# Substitutions in a nanobody designed against Turicibacter ferredoxin

The target was a ferredoxin from Turicibacter: MSTRYQECVDECLACMKACNFCFNACLIDDHMEPFAHCIHLTKDCADICSFVAKALSSQTNFKNQLCQVCAEICRVCSVECMKHAHTYQHCLRCAQACESCAIACDKVLEVY

The starting binder was a nanobody: EVQLVESGGGLVQAGGSLRLSCVASGILLEGNAIAWYRQPPGNERDWVATILGGNIAYADSVKGRFTVSRDNAKNTLYLQMNSLEPEDTATYYCWDLNTKIWGQGTLVTVSS

Structure prediction before any mutation:
Amino acid sequence: MSTRYQECVDECLACMKACNFCFNACLIDDHMEPFAHCIHLTKDCADICSFVAKALSSQTNFKNQLCQVCAEICRVCSVECMKHAHTYQHCLRCAQACESCAIACDKVLEVY
Amino acid sequence: EVQLVESGGGLVQAGGSLRLSCVASGILLEGNAIAWYRQPPGNERDWVATILGGNIAYADSVKGRFTVSRDNAKNTLYLQMNSLEPEDTATYYCWDLNTKIWGQGTLVTVSS
């Protein structure tokens, strides 16, 4: 498995962890209403990153389709988390992890 | 030592445009989460936008009118402000989310 696939797996796992932590932190906040989109997007992002890490590790025939969707979801999640990153450290960390993951997914989409 | 220096403020008529600059030293803007804030006269600082990597999040009040960009070679962040309204009158600051360093600000005055 090439280096870019391995980097994508690692970034997806890191992104899944950051998104799950952010998801839970947003849910338990007393002012949950501003986080409604963040809660939805971090859940979707964690789920797709987990699946993509698993699929790439088992050499899926669908890497292009999965990485394309993963990069899109990660980008949307990163932008949403950035809206809260100036106040909440878990949102900053999540936004950074999502950006790194989207870049790694883009590298898998490149043609040899 | 980290420094952020804003410039480009001035007096502009409603409907006009202005471009602000934030020059950084001691830190690379590329790879860091940097925000624009503004402080209207007699009010608290309001978040305007945050850039991280290739992604930008905007406050609802400026979305569609303001654009953030970054010149990595000049280590400079820009805020392009179009369709300016008197409510946009404020001192504009850039802020590094990681180091918590503020610039000194640049005053924008929008006359009717």

The site lay on the target's helices. From the binder's CDR2 loop, Thr50, Leu52, Asn55 and Ala57 gathered around target Met82. Framework residues Tyr37 and Trp47 met target His86, as did Trp95 and Leu97 from CDR3. Numbering is sequential along each chain and follows no antibody scheme.

All structures and outcomes here are computed predictions, plausible but untested by experiment. Each step was made on the best design so far, called the reference, and compared with it.

## Step 1: W95H

W95H, in CDR3, was predicted to be beneficial and became part of the reference. The tryptophan had rested against target His86, whereas the smaller histidine had no lasting contact with the target. Elsewhere, binder Leu52 reached target Glu99, and binder Asn98 gained a hydrogen bond to target Gln96. Removing a bulky ring may have let the loops settle more favorably.

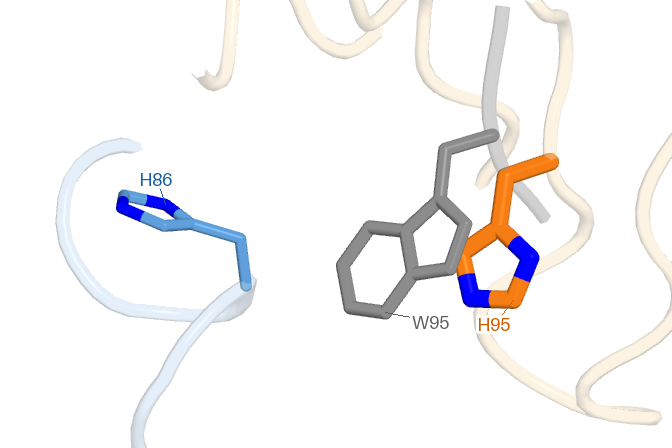
W95H beside target His86, with the old side chain in gray, the new one in orange and the target in blue. Only one of the repeated predictions is pictured each time, with dashes for its possible hydrogen bonds; the discussion ignores those that don't recur across predictions.

## Step 2: N55I+L97I

The pair N55I+L97I was predicted to be neutral, so the reference stayed. In CDR2, Asn55 had touched target Val79 and hydrogen-bonded to Glu99; isoleucine instead lay against target Arg75, Ser78, Met82 and Glu99. In CDR3, Ile97 kept target Leu92 and added Ala85 and His86. However, the contacts gained in step 1 disappeared, as did that between binder Ala57 and target Lys83. Gains and losses may have cancelled.

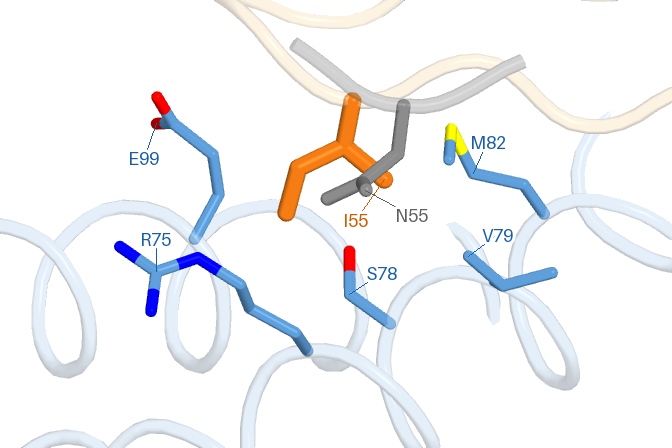
N55I with target Arg75, Ser78, Val79, Met82 and Glu99.

## Step 3: A33H+G53I

With A33H+G53I, predicted affinity decreased sharply, and the pair was dropped. Ala33 in CDR1 had only grazed target Leu92 and Gln96, and Gly53 in CDR2 had only grazed target Glu99. The variant could not be placed reliably on the target. Light contact need not mean spare room, and larger side chains may not have fitted here.

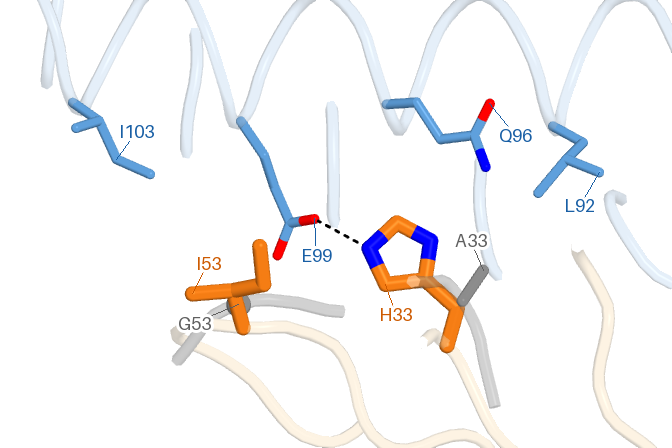
A33H+G53I with target Leu92, Gln96, Glu99 and Ile103.

## Step 4: L52T

L52T underperformed the reference in silico and was set aside. This CDR2 leucine had spanned target Met82, Ala95, Gln96 and Glu99, and with threonine the binding geometry became uncertain. In this setting, a shorter, more polar side chain may have been unable to replace leucine's nonpolar surface.

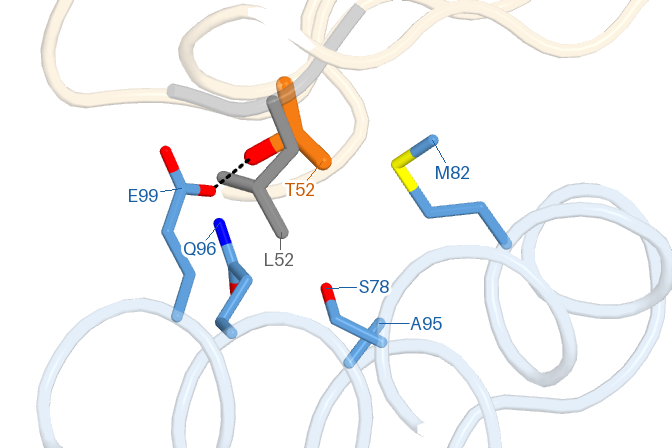
L52T with target Ser78, Met82, Ala95, Gln96 and Glu99.

## Step 5: A33H

On its own, A33H was predicted to be strongly deleterious and was discarded. Again no dependable complex emerged. The histidine was therefore enough to cause a loss like that in step 3, perhaps because its ring crowded target Leu92 and Gln96 where alanine's methyl group had fitted.

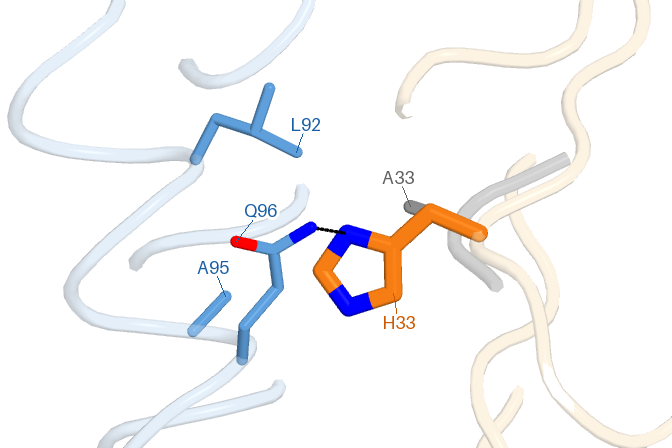
A33H with target Leu92, Ala95 and Gln96.

## Step 6: A57Y+L97Y

A57Y+L97Y underperformed by a wide margin in silico, leaving the reference unchanged. Binder Ala57 had sat against target Met82 and Lys83, and binder Leu97 against target Leu92. With tyrosines at both positions, the nanobody had no well-defined placement. Excess bulk is a plausible cause, but neither substitution can be singled out.

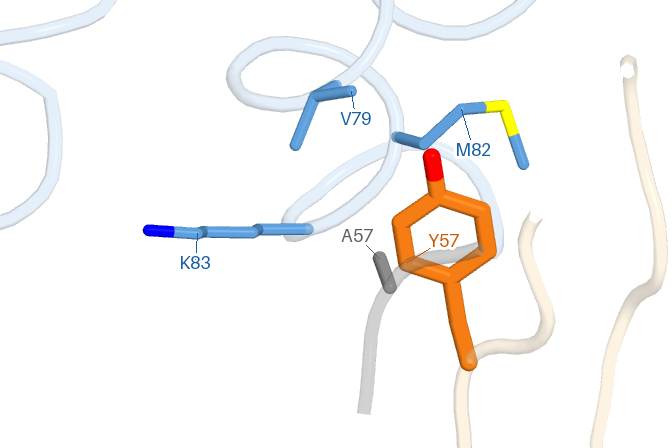
A57Y with target Val79, Met82 and Lys83.

## Step 7: I56L+A57W

The CDR2 pair I56L+A57W was predicted to be very harmful and was not kept. Binder Ile56 had merely brushed target Val79 and Met82, while Ala57 lay directly against target Met82 and Lys83. The variant's contacts were too uncertain to read. Alanine to tryptophan was much the larger change, which makes it the likelier cause, though it was not tested alone.

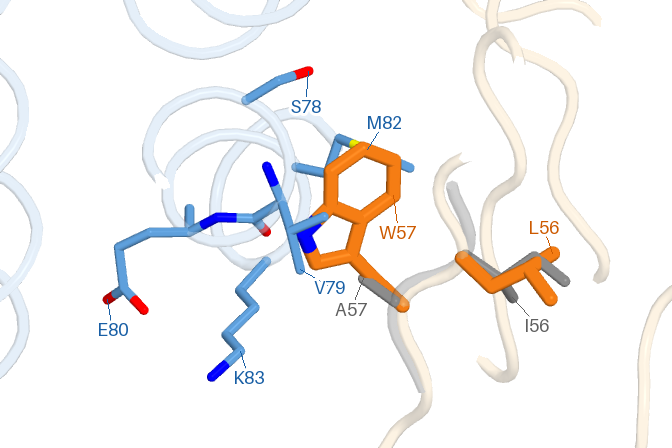
I56L+A57W, laid onto the earlier design's pose, with target Ser78, Val79, Glu80, Met82 and Lys83.

## Step 8: N98D

Predicted affinity held about level with N98D, and the reference retained asparagine. This CDR3 residue kept its hydrogen bond to target Gln96, and its new negative charge formed a salt bridge with target Arg93. Pairing charges means stripping some water from them, a cost that may have offset the attraction.

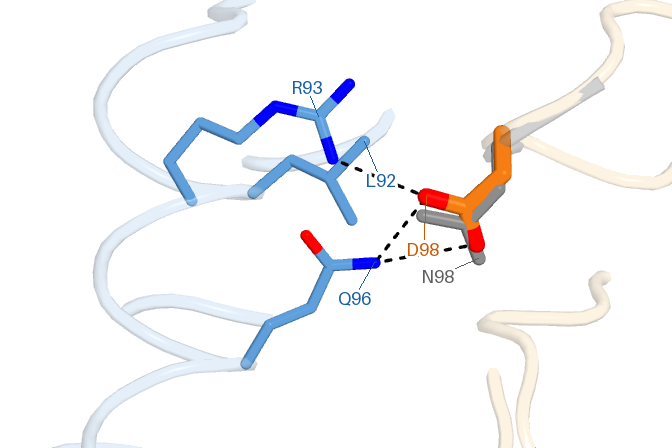
N98D with target Leu92, Arg93 and Gln96.

## Step 9: E30R+N55L

E30R+N55L greatly increased predicted affinity and gave a new reference. Binder Leu55 gave up asparagine's hydrogen bond to target Glu99 and lay against target Arg75, Val79 and Glu99. Charged side chains have nonpolar stems, which may make this patch a good seat for leucine. Binder Leu97 also gained contact with target His86, while binder Ala57 lost target Lys83.

Position 30, in CDR1, made no persistent contact as either glutamate or arginine. The contacts thus point toward N55L, but a longer-range effect of the charge reversal cannot be excluded.

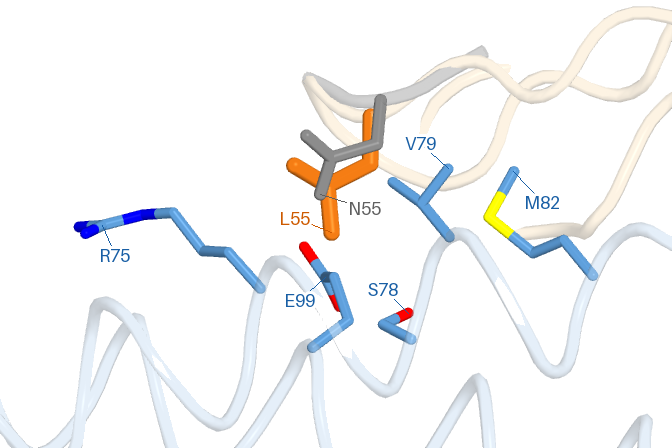
N55L with target Arg75, Ser78, Val79, Met82 and Glu99.

## Step 10: T50N+L52Y

A large decrease in predicted affinity followed T50N+L52Y, which was rejected. Like the threonine before it, binder Asn50 touched target Met82, and it added hydrogen bonds to that residue's backbone and to target His86. Binder Tyr52 kept most of leucine's partners but lost target Ala95.

Nearby, binder Leu55 shifted from target Arg75 to Ser78, and binder Trp47 and Ala57 lost target Lys83 and Met82, respectively. The new hydrogen bonds apparently could not pay for a disturbed fit around the methionine.

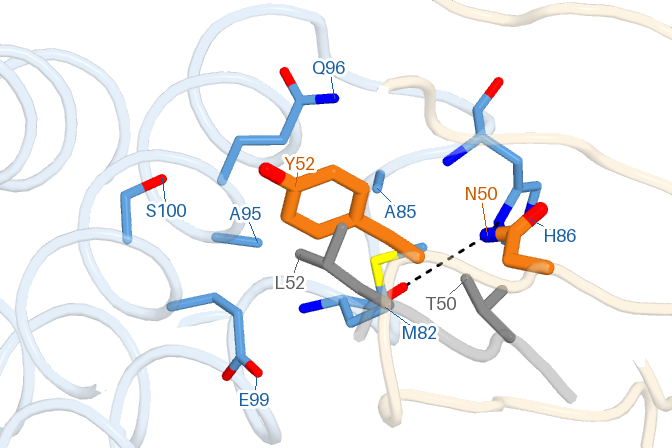
T50N+L52Y with target residues including Met82, His86, Ala95, Gln96 and Glu99.

## Step 11: G54R+A57Y

G54R+A57Y, both in CDR2, was predicted to be deleterious and was not adopted. Binder Gly54 had hardly reached target Glu99. Arginine made a backbone hydrogen bond to it and salt bridges with target Glu99 and Asp106, but also approached the positive charge of target Arg75. At binder position 57, tyrosine kept target Met82 and traded Val79 for Lys83, which binder Trp47 lost. Repulsion, bulk or the loss of glycine's flexibility could each have outweighed the salt bridges.

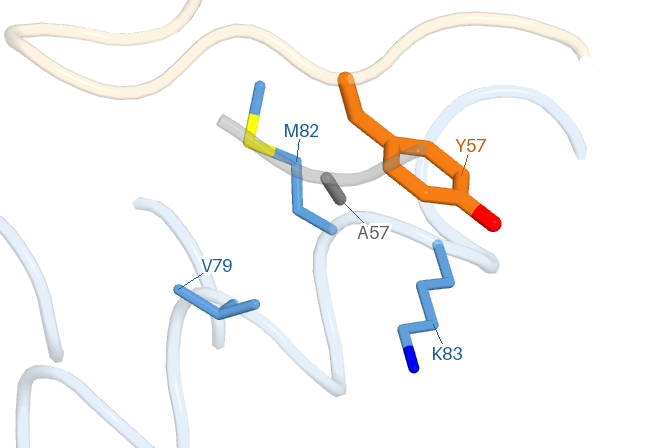
A57Y with target Val79, Met82 and Lys83.

## Step 12: L52Y+K100Y

In silico, L52Y+K100Y underperformed, and the reference stood. In CDR3, Tyr100 hydrogen-bonded to target Gln89, which lysine had only skimmed, and binder Tyr37 gained a hydrogen bond to the backbone of target His86. Yet binder Tyr52 again lacked target Ala95, and binder Leu55 moved from target Arg75 and Val79 to Ser78 and Met82. Together with step 10, this suggests that an aromatic ring fits poorly at position 52.

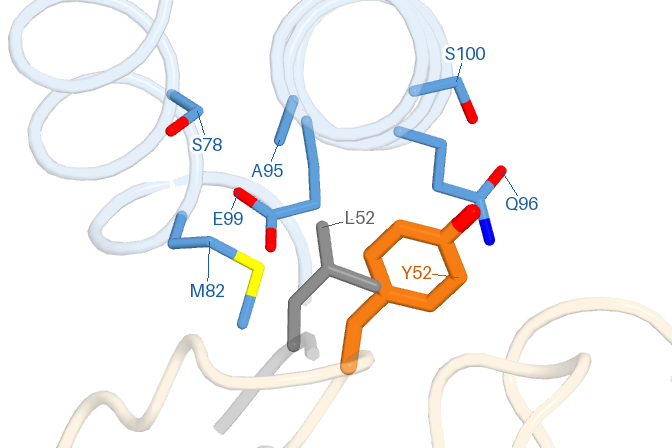
L52Y with target Ser78, Met82, Ala95, Gln96, Glu99 and Ser100.

## Step 13: L52N+A57S

Predicted affinity fell steeply with L52N+A57S, so neither substitution was retained. Binder Asn52 hydrogen-bonded to target Gln96 but gave up leucine's contacts with target Met82, Ala95 and Glu99. Binder Ser57 kept alanine's contacts with target Val79 and Met82 and added a hydrogen bond to the Val79 backbone. These polar bonds were probably a poor exchange for nonpolar cover over the methionine.

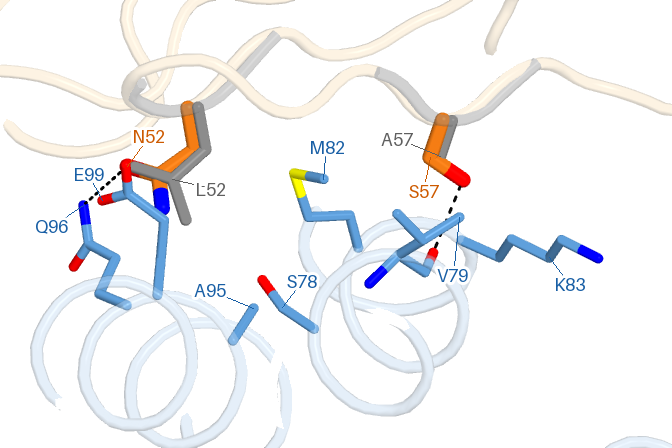
L52N+A57S with target residues including Val79, Met82, Ala95, Gln96 and Glu99.

## Step 14: L52T+N98D

L52T+N98D outperformed the reference in silico and replaced it. Binder Thr52 lost leucine's contacts with target Ala95 and Glu99, but kept Met82, reached Leu92 and hydrogen-bonded to Gln96. Binder position 98 exchanged its own hydrogen bond to target Gln96 for a salt bridge with Arg93. Binder Ala33 settled against target Leu92, and the backbone of binder Gly54 bonded to target Glu99. Meanwhile, binder Leu55 left target Arg75 and Val79 for Ser78, and binder Trp47 lost target Lys83.

Separately, L52T had been predicted to be harmful and N98D harmless. Perhaps threonine took over target Gln96 as aspartate turned to Arg93. The reference had also acquired E30R+N55L since those steps, however, so the changed surroundings may be responsible.

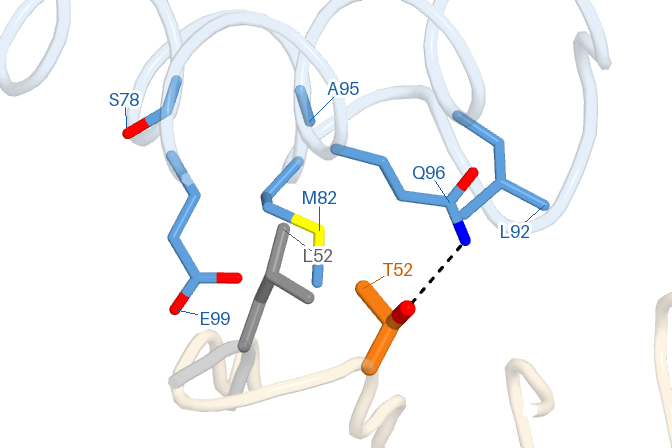
L52T with target Ser78, Met82, Leu92, Ala95, Gln96 and Glu99.

## Step 15: L55T+A57N

L55T+A57N was predicted to be highly deleterious and went no further. By now binder Leu55 lay across target Ser78, Met82, Ala95 and Glu99, with binder Ala57 also against the methionine. The variant yielded no trustworthy binding arrangement. Both substitutions put polar groups where hydrocarbon had met the target, which may explain the loss.

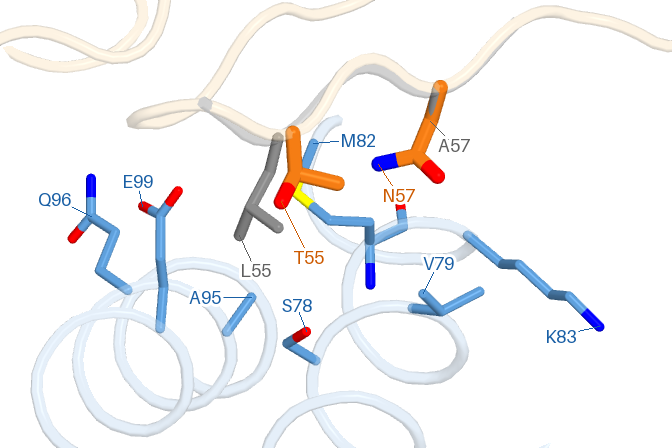
L55T+A57N, laid onto the earlier design's pose, with target residues including Ser78, Met82, Ala95 and Glu99.

## Step 16: T52S+G53L

With T52S+G53L, the design underperformed badly in silico and was dropped. Binder Ser52 retained target Met82 and the hydrogen bond to Gln96 but, lacking threonine's methyl group, lost Leu92. Binder Leu53 pressed against target Gln96 and Glu99, where glycine had made little contact, and the backbone bond from binder Gly54 to target Glu99 vanished. Glycine allows unusual backbone shapes, so replacing it may have distorted the loop.

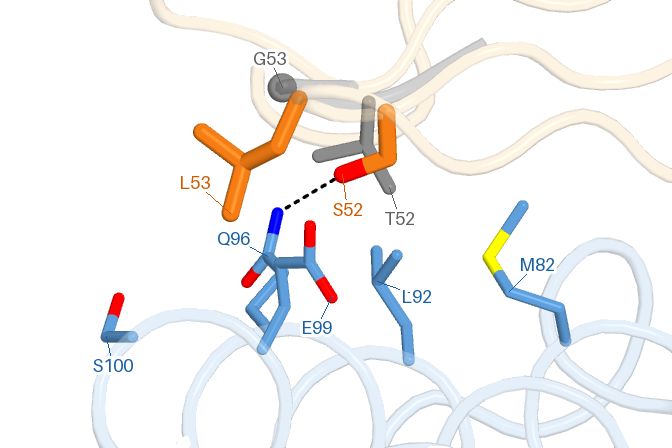
T52S+G53L with target Met82, Leu92, Gln96, Glu99 and Ser100.

## Step 17: G54E+L97W

G54E+L97W decreased predicted affinity and was not carried forward. Binder Glu54 preserved the backbone hydrogen bond to target Glu99, and binder Trp97 kept target His86 while adding Leu92. These contacts do not explain the decrease, although a new negative charge near target Glu99 could have been unfavorable.

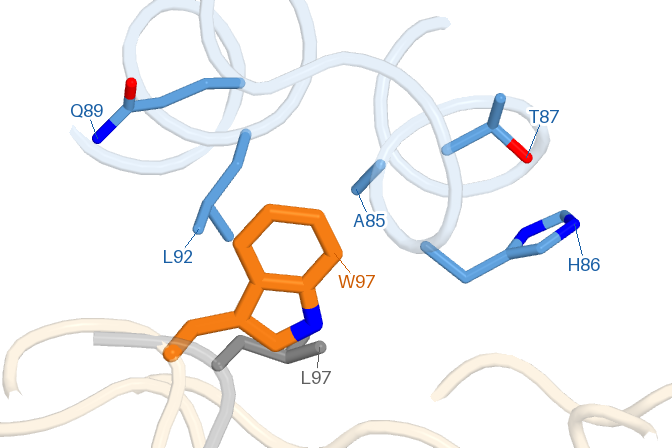
L97W with target Ala85, His86, Thr87, Gln89 and Leu92.

## The final design

The best design came from step 14: EVQLVESGGGLVQAGGSLRLSCVASGILLRGNAIAWYRQPPGNERDWVATITGGLIAYADSVKGRFTVSRDNAKNTLYLQMNSLEPEDTATYYCHDLDTKIWGQGTLVTVSS

It carried E30R+L52T+N55L+W95H+N98D and far outperformed the starting nanobody in silico, with a confidently predicted interface.

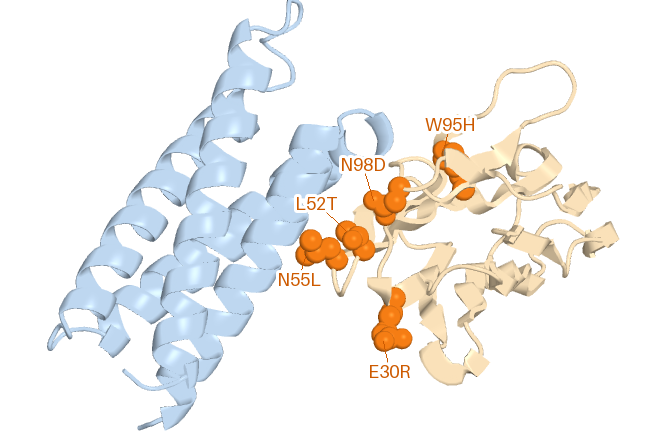
The whole final complex, with the target in pale blue, the binder in pale orange and the side chains that differ from the start as orange spheres.

## What this target wants from a binder

The predictions favor a compact, largely nonpolar collar around target Met82, formed by binder Thr50, Thr52, Leu55 and Ala57. Position 55 appears to suit leucine, and position 57 a small side chain. At position 52, threonine offered both nonpolar contact and a hydrogen bond to target Gln96, but was favored only in a design that also had Arg30, Leu55 and Asp98.

Around that collar, the favored design held target His86 with the hydrophobic binder residues Trp47 and Leu97, and met target Leu92 with the small Ala33. Binder Gly53 and Gly54 formed a stretch whose backbone bonded to target Glu99, and binder Asp98 paired with target Arg93. At binder position 95, histidine was preferred to tryptophan despite making less contact.

The predictions argue most directly against histidine at binder position 33. Designs with tyrosine or asparagine at 52, anything larger than alanine at 57, or a replacement for Gly53 or Gly54 also lost ground, though always alongside a second substitution. Extra hydrogen bonds and salt bridges were no guarantee of higher predicted affinity, and they seem worth adding only where the fit around target Met82 is preserved.